# Designing a minibinder against a Thorarchaeota lipoate--protein ligase

The target was a lipoate--protein ligase from Candidatus Thorarchaeota, or possibly a single domain of that enzyme. The site lay mostly on its beta strands and took in a neighbouring loop and part of a helix, with a mix of charged and hydrophobic side chains.

Target sequence: MELLKVRFMRESSYKIPDGKLVKVKLQVSVGQIENIKILGDFFLHPEEAIQNIEEALIGAPEDENIIETRISNTLAEMEASFIGATARDIAKTIMIAWEANDL

Starting binder, 77 residues: MELALRFYLANARRTVRRGGDADLILYGFQDRVRKYKRRGGSKEAFFEVYEIVKELLSEDDEEVKRELRETIEEVYQ

Predicted structure:
């Protein structure tokens, strides 16, 4: 109960040029992703791959290339694809959320 | 119902299932209404989508529900 009341969630939104909106909710601890939720009005097929992507990002450092690579690898493993967004777009949105609280 | 609107609805349902954000649902709706108006799209199709989206949202999202309807009315004036 108490832990749920004190959770920090960094958030960002990124409008992809000529694409869809991506939204990220991020929790970081000790320089690593502790929890993440990826949302947006893009399409992902198969839909369940989003959970695999979120799980693959747990423990990732603040590095856009590492984050993008984990997303791309998971897409390949799940034979999944985005429509209206790319792995790099998602990674950029994560970096925006991460950097928002450093200011 | 047009294919793009069906894709929007699928995304909206997914957003709600994942503990979604009503602001994201609103953003996607507004983006679609404006794009379709520019292409000559039907106001009636969006009222159908509006009714479906309204049922997806919770009691606590009344401001978002109002904004959905107002977007259609504003764009099609």
């Amino acid at each position: 109960m108490e832990l749920l009341k004190v959770r920090f969630m960094r958030e960002s939104s990124y409008k992809i040029p000529d694409g869809k909106l991506v939204k990220v909710k991020l929790q970081v601890s000790v320089g690593q992703i502790e929890n993440i939720k990826i949302l947006g009005d893009f399409f992902l097929h198969p839909e369940e791959a989003i959970q695999n992507i979120e799980e693959a990002l747990i423990g990732a450092p603040e590095d856009e290339n590492i984050i993008e690579t984990r997303i791309s690898n998971t897409l390949a493993e799940m034979e999944a694809s985005f429509i209206g967004a790319t792995a790099r777009d998602i990674a950029k949105t994560i970096m925006i959320a991460w950097e928002a609280n450093d200011l | 119902m047009e294919l793009a609107l069906r894709f929007y609805l699928a995304n909206a349902r997914r957003t709600v299932r994942r503990g979604g954000d009503a602001d994201l649902i609103l953003y996607g709706f507004q983006d679609r209404v404006r794009k379709y108006k520019r292409r000559g799209g039907s106001k009636e199709a969006f009222f159908e989508v509006y009714e479906i989206v309204k049922e997806l949202l919770s009691e606590d999202d009344e401001e978002v529900k109002r904004e959905l309807r107002e977007t259609i009315e504003e764009v099609y004036q």

Nothing here was measured at the bench: the structures and outcomes were all computed. The starting binder could not be placed reliably on the target. At each step, a script made one or more changes to the parent, meaning the best design so far, and the variant was compared with that parent.

## The start of binder helix 2 and the turn before it

In step 1, the model said L24->I strengthened the interface. The binder now took up a defined position, with I24, on helix 2, resting against target K23, L39 and G40. Isoleucine branches closer to the backbone than leucine, and that shape may have suited this patch, although there were no reliable earlier contacts to compare. I24 was carried forward.

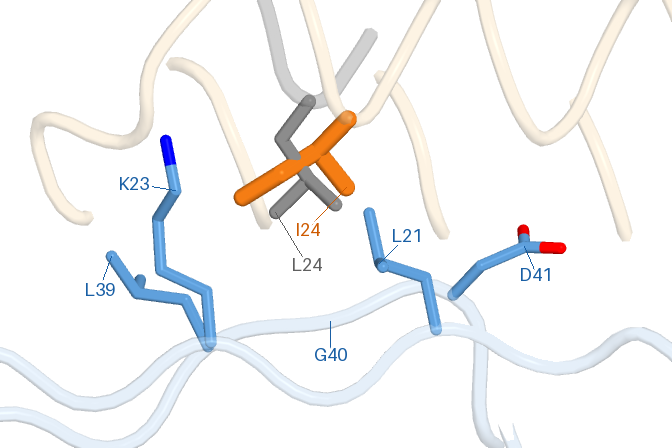
Binder L24->I, with the old side chain in gray, the new one in orange, and target L21, K23, L39, G40 and D41 in blue. Each close-up shows one of several predicted models, with close polar atoms joined by dashes; the text counts only contacts that most of the models share.

Step 2, the G20->W mutation, compromised predicted affinity. Binder G20 sat in the loop between helices 1 and 2 and only grazed target L39. With tryptophan there, the model found no convincing complex. The turn may have needed glycine's flexibility or lacked room for a large ring, and the change was dropped.

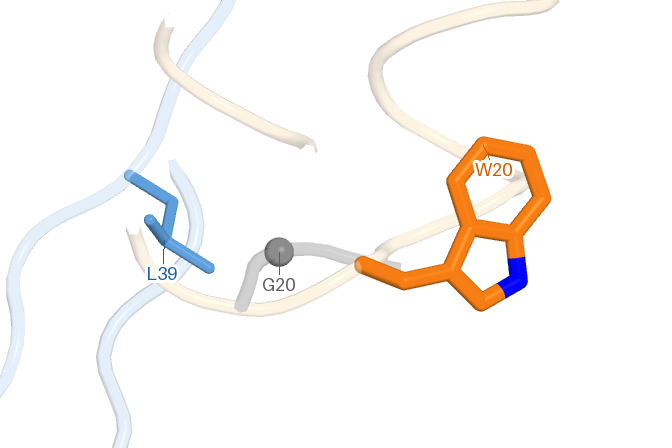
Binder G20->W beside target L39.

In step 3, the computed effect of R18->S + K35->R on binding was strongly negative. Binder R18, on helix 1, had made a backbone hydrogen bond to target K37, bonded to the backbone of I38, lain against L39 and I50, and formed a salt bridge with E54. Binder K35, on helix 2, had merely sat near the like-charged target K20. The variant had no dependable placement and was discarded. Losing R18 looked the likelier cause, though this step could not separate the changes.

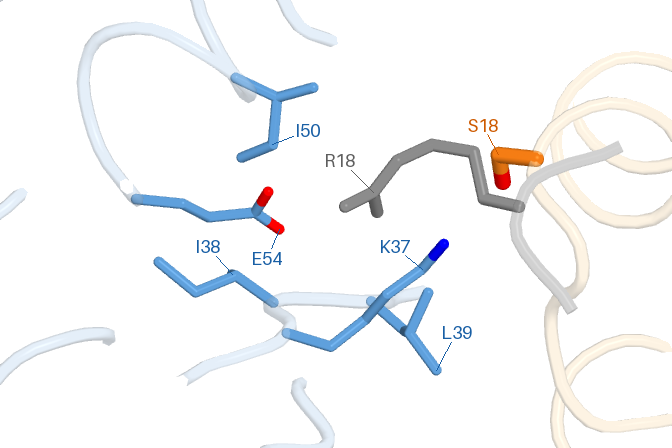
Binder R18->S with target K37, I38, L39, I50 and E54.

Predicted binding after D21->Y, step 4, was tentatively reduced. In the parent, binder loop residue D21 formed salt bridges with target K23 and K25, despite lying near the acidic target E11. Tyrosine could not supply that negative charge, which may explain why the binder no longer settled on the site.

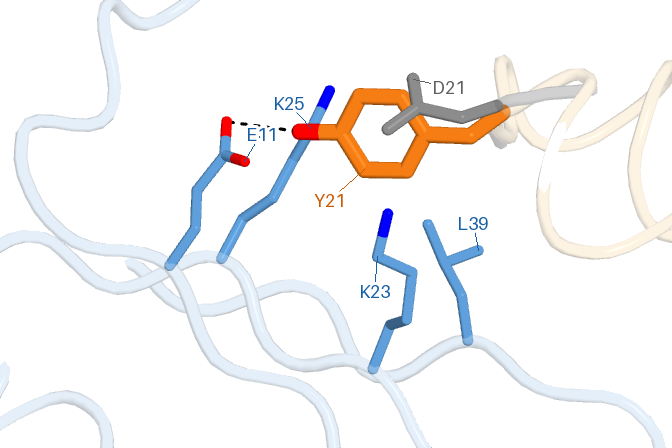
Binder D21->Y with target E11, K23, K25 and L39.

Given D23->L + D31->S in step 5, the binder was expected to bind far worse. Both changes took acids off helix 2: binder D23 had paired with target K23, while binder D31 had sat near the like-charged target D41. The docking became uncertain, so any relief of repulsion was apparently outweighed, perhaps by the lost salt bridge. Neither change was kept.

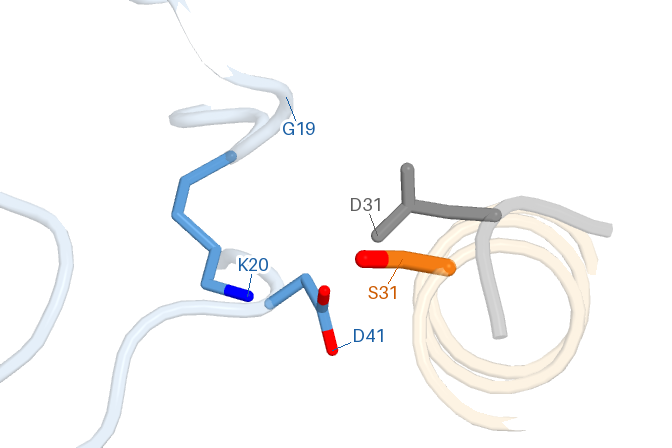
Binder D31->S with target G19, K20 and D41.

In step 6, the model said D21->S weakened the interface. Serine gave up the charge that had paired with target K23 and K25, and again no clear bound arrangement emerged. Since a small replacement and a bulky one had both fared worse, the missing carboxylate was a better explanation than crowding. Binder D21 stayed.

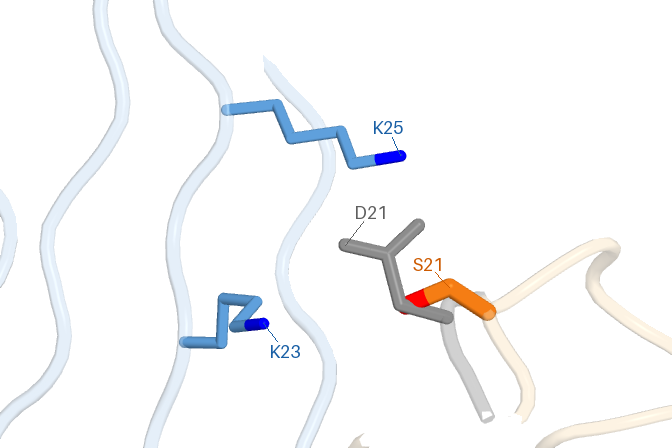
Binder D21->S with target K23 and K25.

Step 7, A4->V + I24->L, compromised predicted affinity. Binder position 4, on helix 1, made no lasting target contact with either residue. The restored L24 still touched target L39 and G40 but leaned on L21 instead of K23. Binder N11 gained a hydrogen bond to the target D41 backbone, while binder D21 lost its pairing with target K25 and its proximity to E11, and binder Y27 lost contact with target K20. This fitted a preference for I24, though A4->V may have contributed.

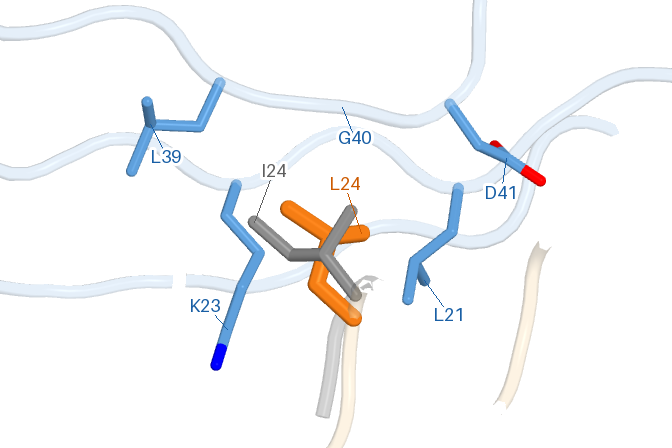
Binder I24->L with target L21, K23, L39, G40 and D41.

## The target strand from K37 to G40

In step 8, the modelled effect of R18->G was strongly negative. Glycine left nothing to reach target E54, bond to the I38 backbone or cover L39 and I50, and the complex lost its defined geometry. This single change showed that binder R18 mattered in its own right, although glycine could also have loosened helix 1.

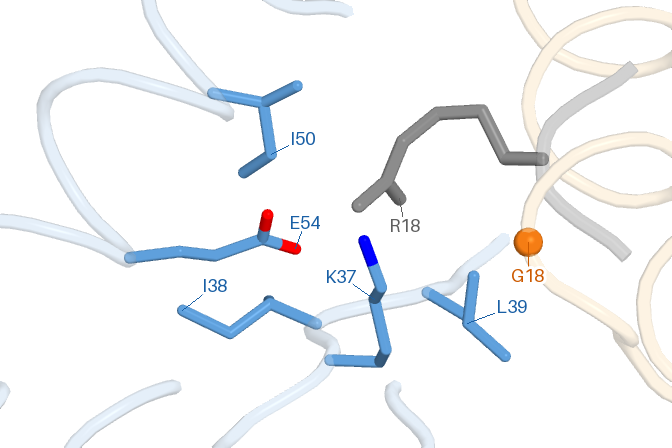
Binder R18->G with target K37, I38, L39, I50 and E54.

Binding after N11->S + I24->E, step 9, was tentatively predicted to be much reduced. Binder N11, on helix 1, had hydrogen-bonded to the target G40 backbone, next to where binder I24 packed. The variant could not be docked with confidence. Serine may have been too short, or glutamate costly to bury against target L39, and the parent was retained.

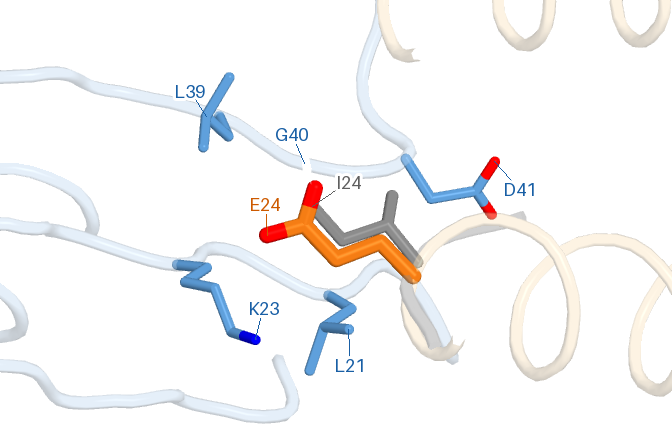
Binder I24->E, with the variant laid onto the parent's pose, beside target L21, K23, L39, G40 and D41.

## The target's lysine-rich strands and the surface around F43

Given Y27->D in step 10, the binder was expected to bind better. Binder Y27, on helix 2, had spread across target K15, G19, K20 and L21 and hydrogen-bonded to the G19 backbone. Aspartate still touched K15 and L21 and added a salt bridge with K15.

Elsewhere, binder D31 also paired with target K15, binder N11 gained bonds to the backbone of target D41 and F42, and binder K35 was no longer near target K20. Matching the lysine's charge seemed worth more than the ring's broad coverage. D27 joined the parent.

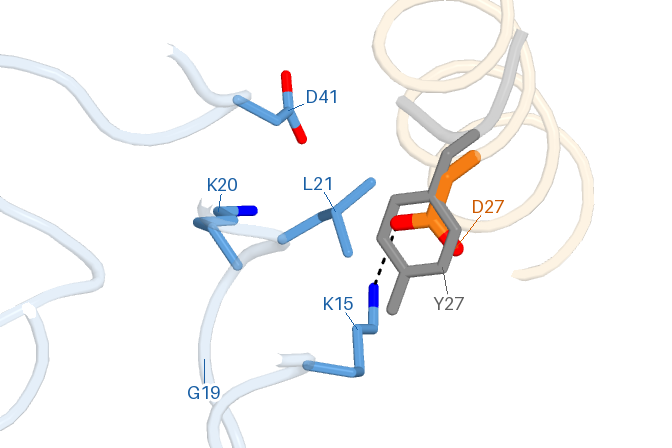
Binder Y27->D with target K15, G19, K20, L21 and D41.

In step 11, the model said N11->E + R17->H greatly weakened the interface. Binder N11 had bonded to the backbone of target G40, D41 and F42 while touching F43, and binder R17, also on helix 1, had paired with target E47. No trustworthy complex remained. Glutamate lacks asparagine's hydrogen-bond donor and histidine is mostly uncharged, so either change could have been responsible.

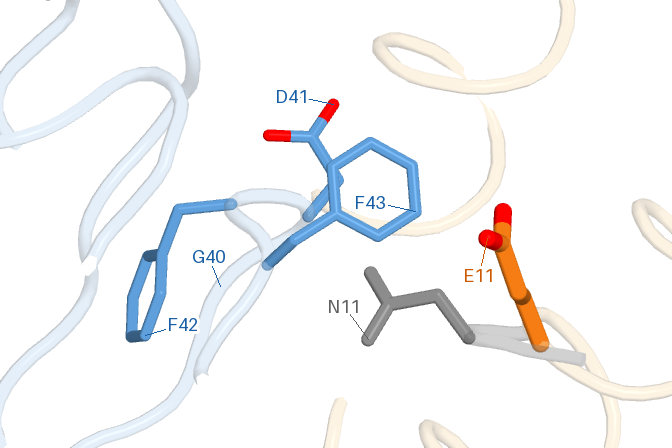
Binder N11->E with target G40, D41, F42 and F43.

Step 12, F7->E + D23->E, gave predicted affinity a large boost. On helix 1, binder E7 lay against target F43 as the phenylalanine had. Binder E23 kept the salt bridge with target K23 and now also hydrogen-bonded to S13 and touched L21. Some contacts disappeared: binder N11 to the target D41 backbone, the backbone bond from binder R18 to target K37, and binder D21 to target K25. Glutamate's longer reach at position 23 was a plausible reason for the gain, but neither change was tested alone. Both were kept.

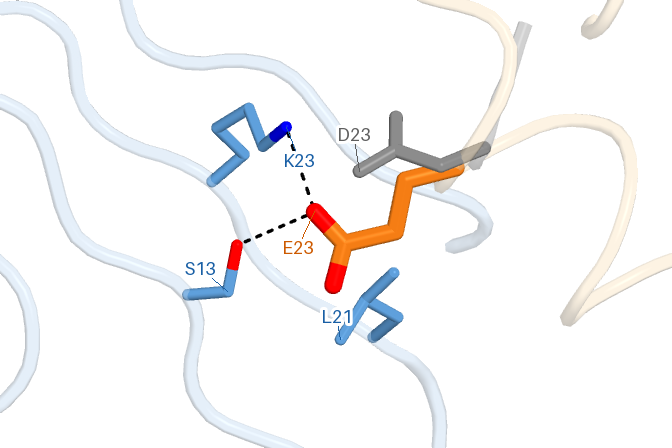
Binder D23->E with target S13, L21 and K23.

In step 13, the computed effect of N11->I + R14->H was strongly negative. Binder I11 touched target D41 and F43 but could not make asparagine's hydrogen bond to the F42 backbone. On helix 1, binder H14 stayed against target E47, with a hydrogen bond replacing arginine's salt bridge. Binder R18 regained its backbone bond to target K37, which evidently did not compensate. This step alone could not apportion the loss, and the variant was dropped.

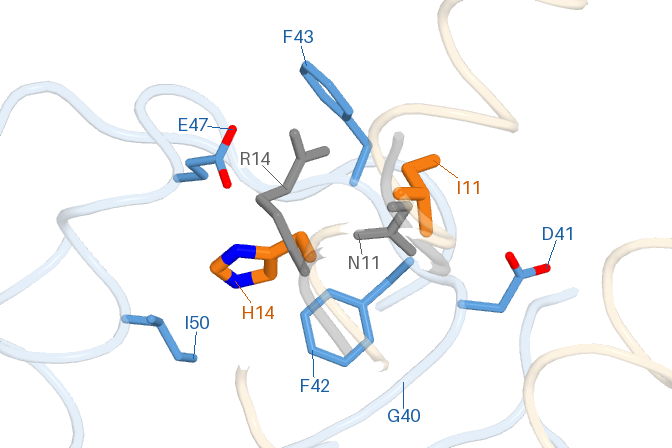
Binder N11->I + R14->H with target G40, D41, F42, F43, E47 and I50.

## Across the binder's helices and loops

Predicted binding after L9->I + G41->I, step 14, was tentatively improved. Neither binder position 9, on helix 1, nor position 41, in a loop, kept up any contact with the target before or after. Binder N11 recovered its bond to the target D41 backbone, hinting at an indirect effect, but the contacts did not really explain the result. Both changes entered the parent.

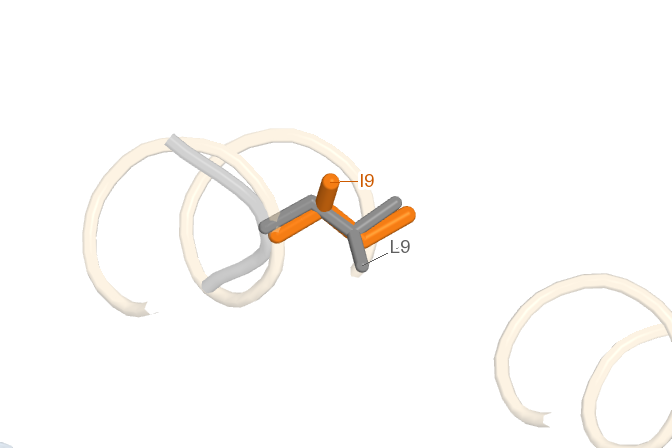
Binder L9->I, with no target residue near enough to be drawn.

Given R14->M + I24->H in step 15, the binder was expected to bind far worse. Methionine removed the charge that had paired with target E47, and histidine put a polar ring where binder I24 had fitted against target K23, L39, G40 and D41. The model could no longer position the binder reliably. Either change might have done the damage, and both were discarded.

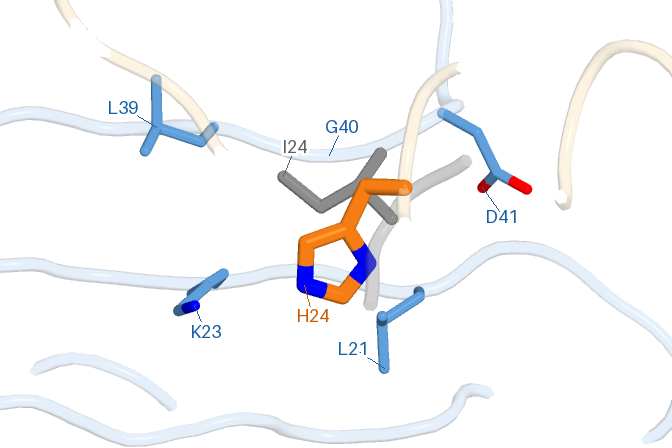
Binder I24->H with target L21, K23, L39, G40 and D41.

In step 16, the model said R14->H left the interface about as strong as before, and the parent stayed. Binder H14 still lay against target E47 without the salt bridge, so that pairing appeared dispensable. Although the parent had changed a little since step 13, this pointed to N11->I as the main problem there. It also cast suspicion on I24->H in step 15, though R14->M was never tested alone.

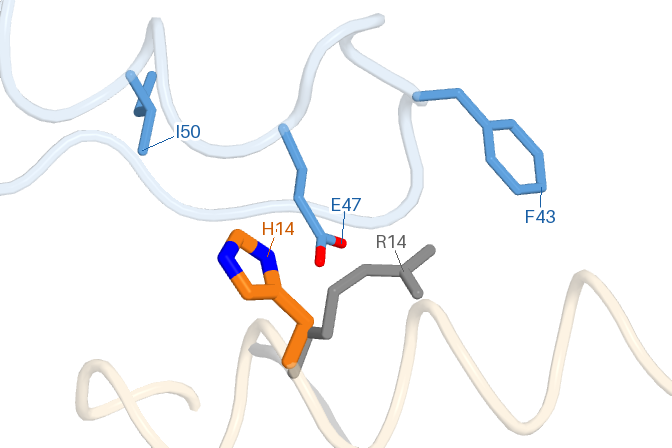
Binder R14->H with target F43, E47 and I50.

Step 17, E23->D + D27->E, severely compromised predicted affinity. Binder D23 still paired with target K23 but no longer reached S13 or L21, while binder E27 retained the salt bridge to target K15 and the contact with L21. Binder D21 stopped packing against target K23. New links from binder N11 to the target G40 backbone and from binder D31 to target K20 did not rescue the variant. With net charge unchanged, side-chain length at one or both positions seemed to be what mattered.

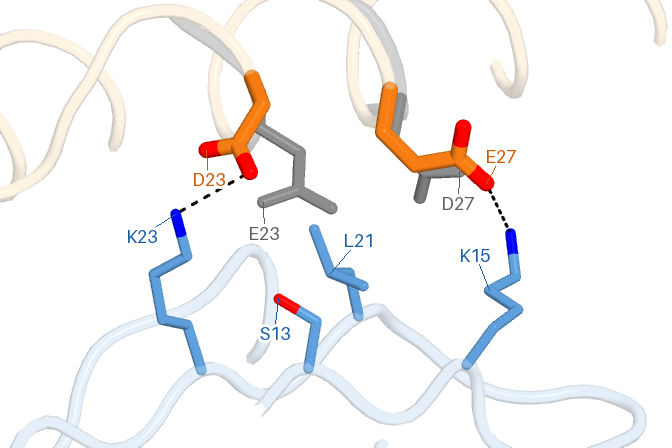
Binder E23->D + D27->E with target S13, K15, L21 and K23.

In step 18, the modelled effect of D27->Y + R32->I was strongly negative. Binder Y27 touched target K15 and L21 but offered no salt bridge. Binder R32, on helix 2, had paired with target D41 despite lying near K20, whereas isoleucine made no persistent contact. Binder N11 also lost its bonds to the target D41 and F42 backbone, and binder E23 its bond to target S13. The outcome agreed with step 10, though R32->I may have shared the blame.

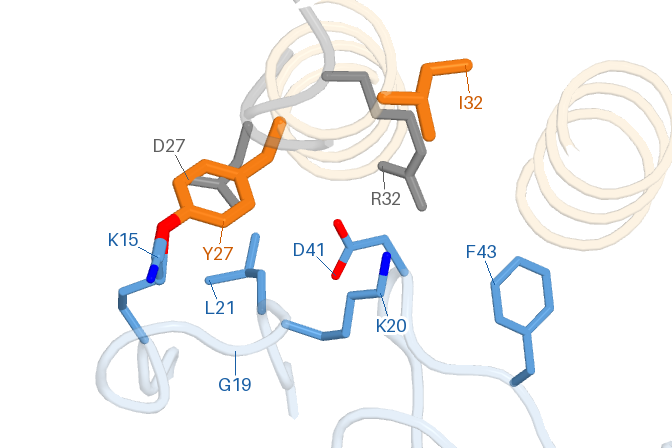
Binder D27->Y + R32->I with target K15, G19, K20, L21, D41 and F43.

Binding after R18->A, step 19, was tentatively predicted to be much reduced. Alanine only brushed target K37 and L39, giving up the E54 salt bridge, the bond to the I38 backbone and the packing against I50. Binder N11 gained a hydrogen bond to target D41 but lost the one to the F42 backbone. Because alanine suits helices well, the missing arginine side chain was the simplest explanation, and it also fitted the serine and glycine variants. R18 stayed.

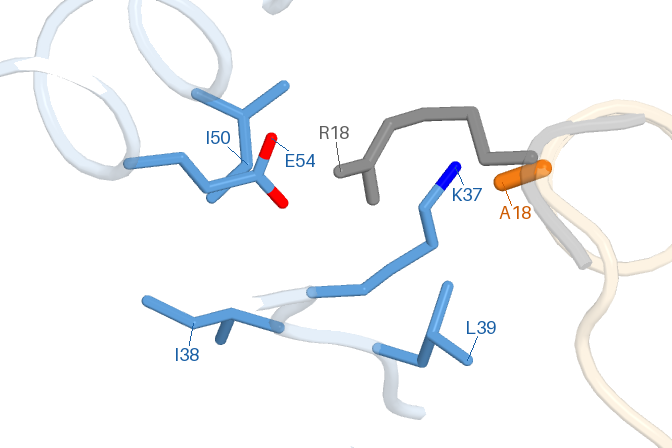
Binder R18->A with target K37, I38, L39, I50 and E54.

## The interface as a whole

The best design came from step 14 and was predicted to bind far better than the start. It carried F7->E + L9->I + D23->E + L24->I + Y27->D + G41->I, and its modelled interface was a confident one.

Final sequence: MELALREYIANARRTVRRGGDAEIILDGFQDRVRKYKRRGISKEAFFEVYEIVKELLSEDDEEVKRELRETIEEVYQ

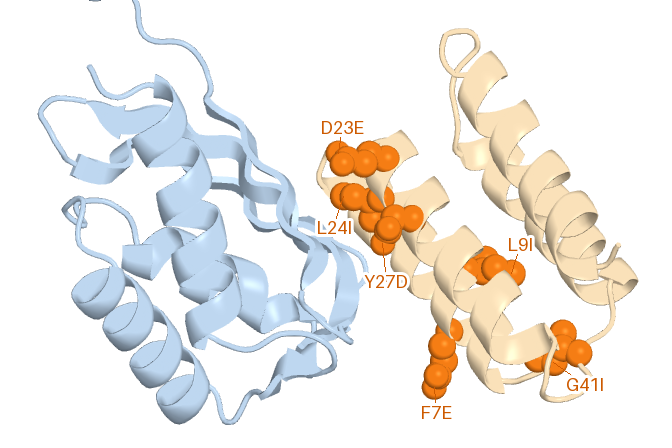
The final complex, with the target in pale blue, the binder in pale orange, and side chains that differ from the start as orange spheres.

On binder helix 1, the predictions favored an arginine at position 18, long enough to lie across target L39 and I50 while engaging the I38 backbone and E54. They also appeared to favor asparagine at 11, whose amide could bond to the target backbone at D41 and F42. Binder position 14, against target E47, accepted histidine as well as arginine.

Facing the target's lysines, the predictions favored acids of particular lengths: binder D21 and E23 at target K23, and binder D27 at target K15. Beside them, isoleucine was the preferred residue at binder position 24, over target L39 and G40. Single changes supported D21, I24 and D27. The case for N11, E23 and R32 rested on paired changes, as did that for E7, beside target F43, and for I9 and I41, away from the interface.

The changes to avoid, on these predictions, were shortening binder R18, removing the charge at 21 and putting a large ring in place of G20. Variants that replaced N11, put a polar or charged group at 24, or exchanged the acids at 23 and 27 also fared badly. Overall, the predictions favored a binder with a compact hydrophobic contact, hydrogen bonds to the target's exposed backbone, and complementary charges on side chains of the length needed to fit their partners.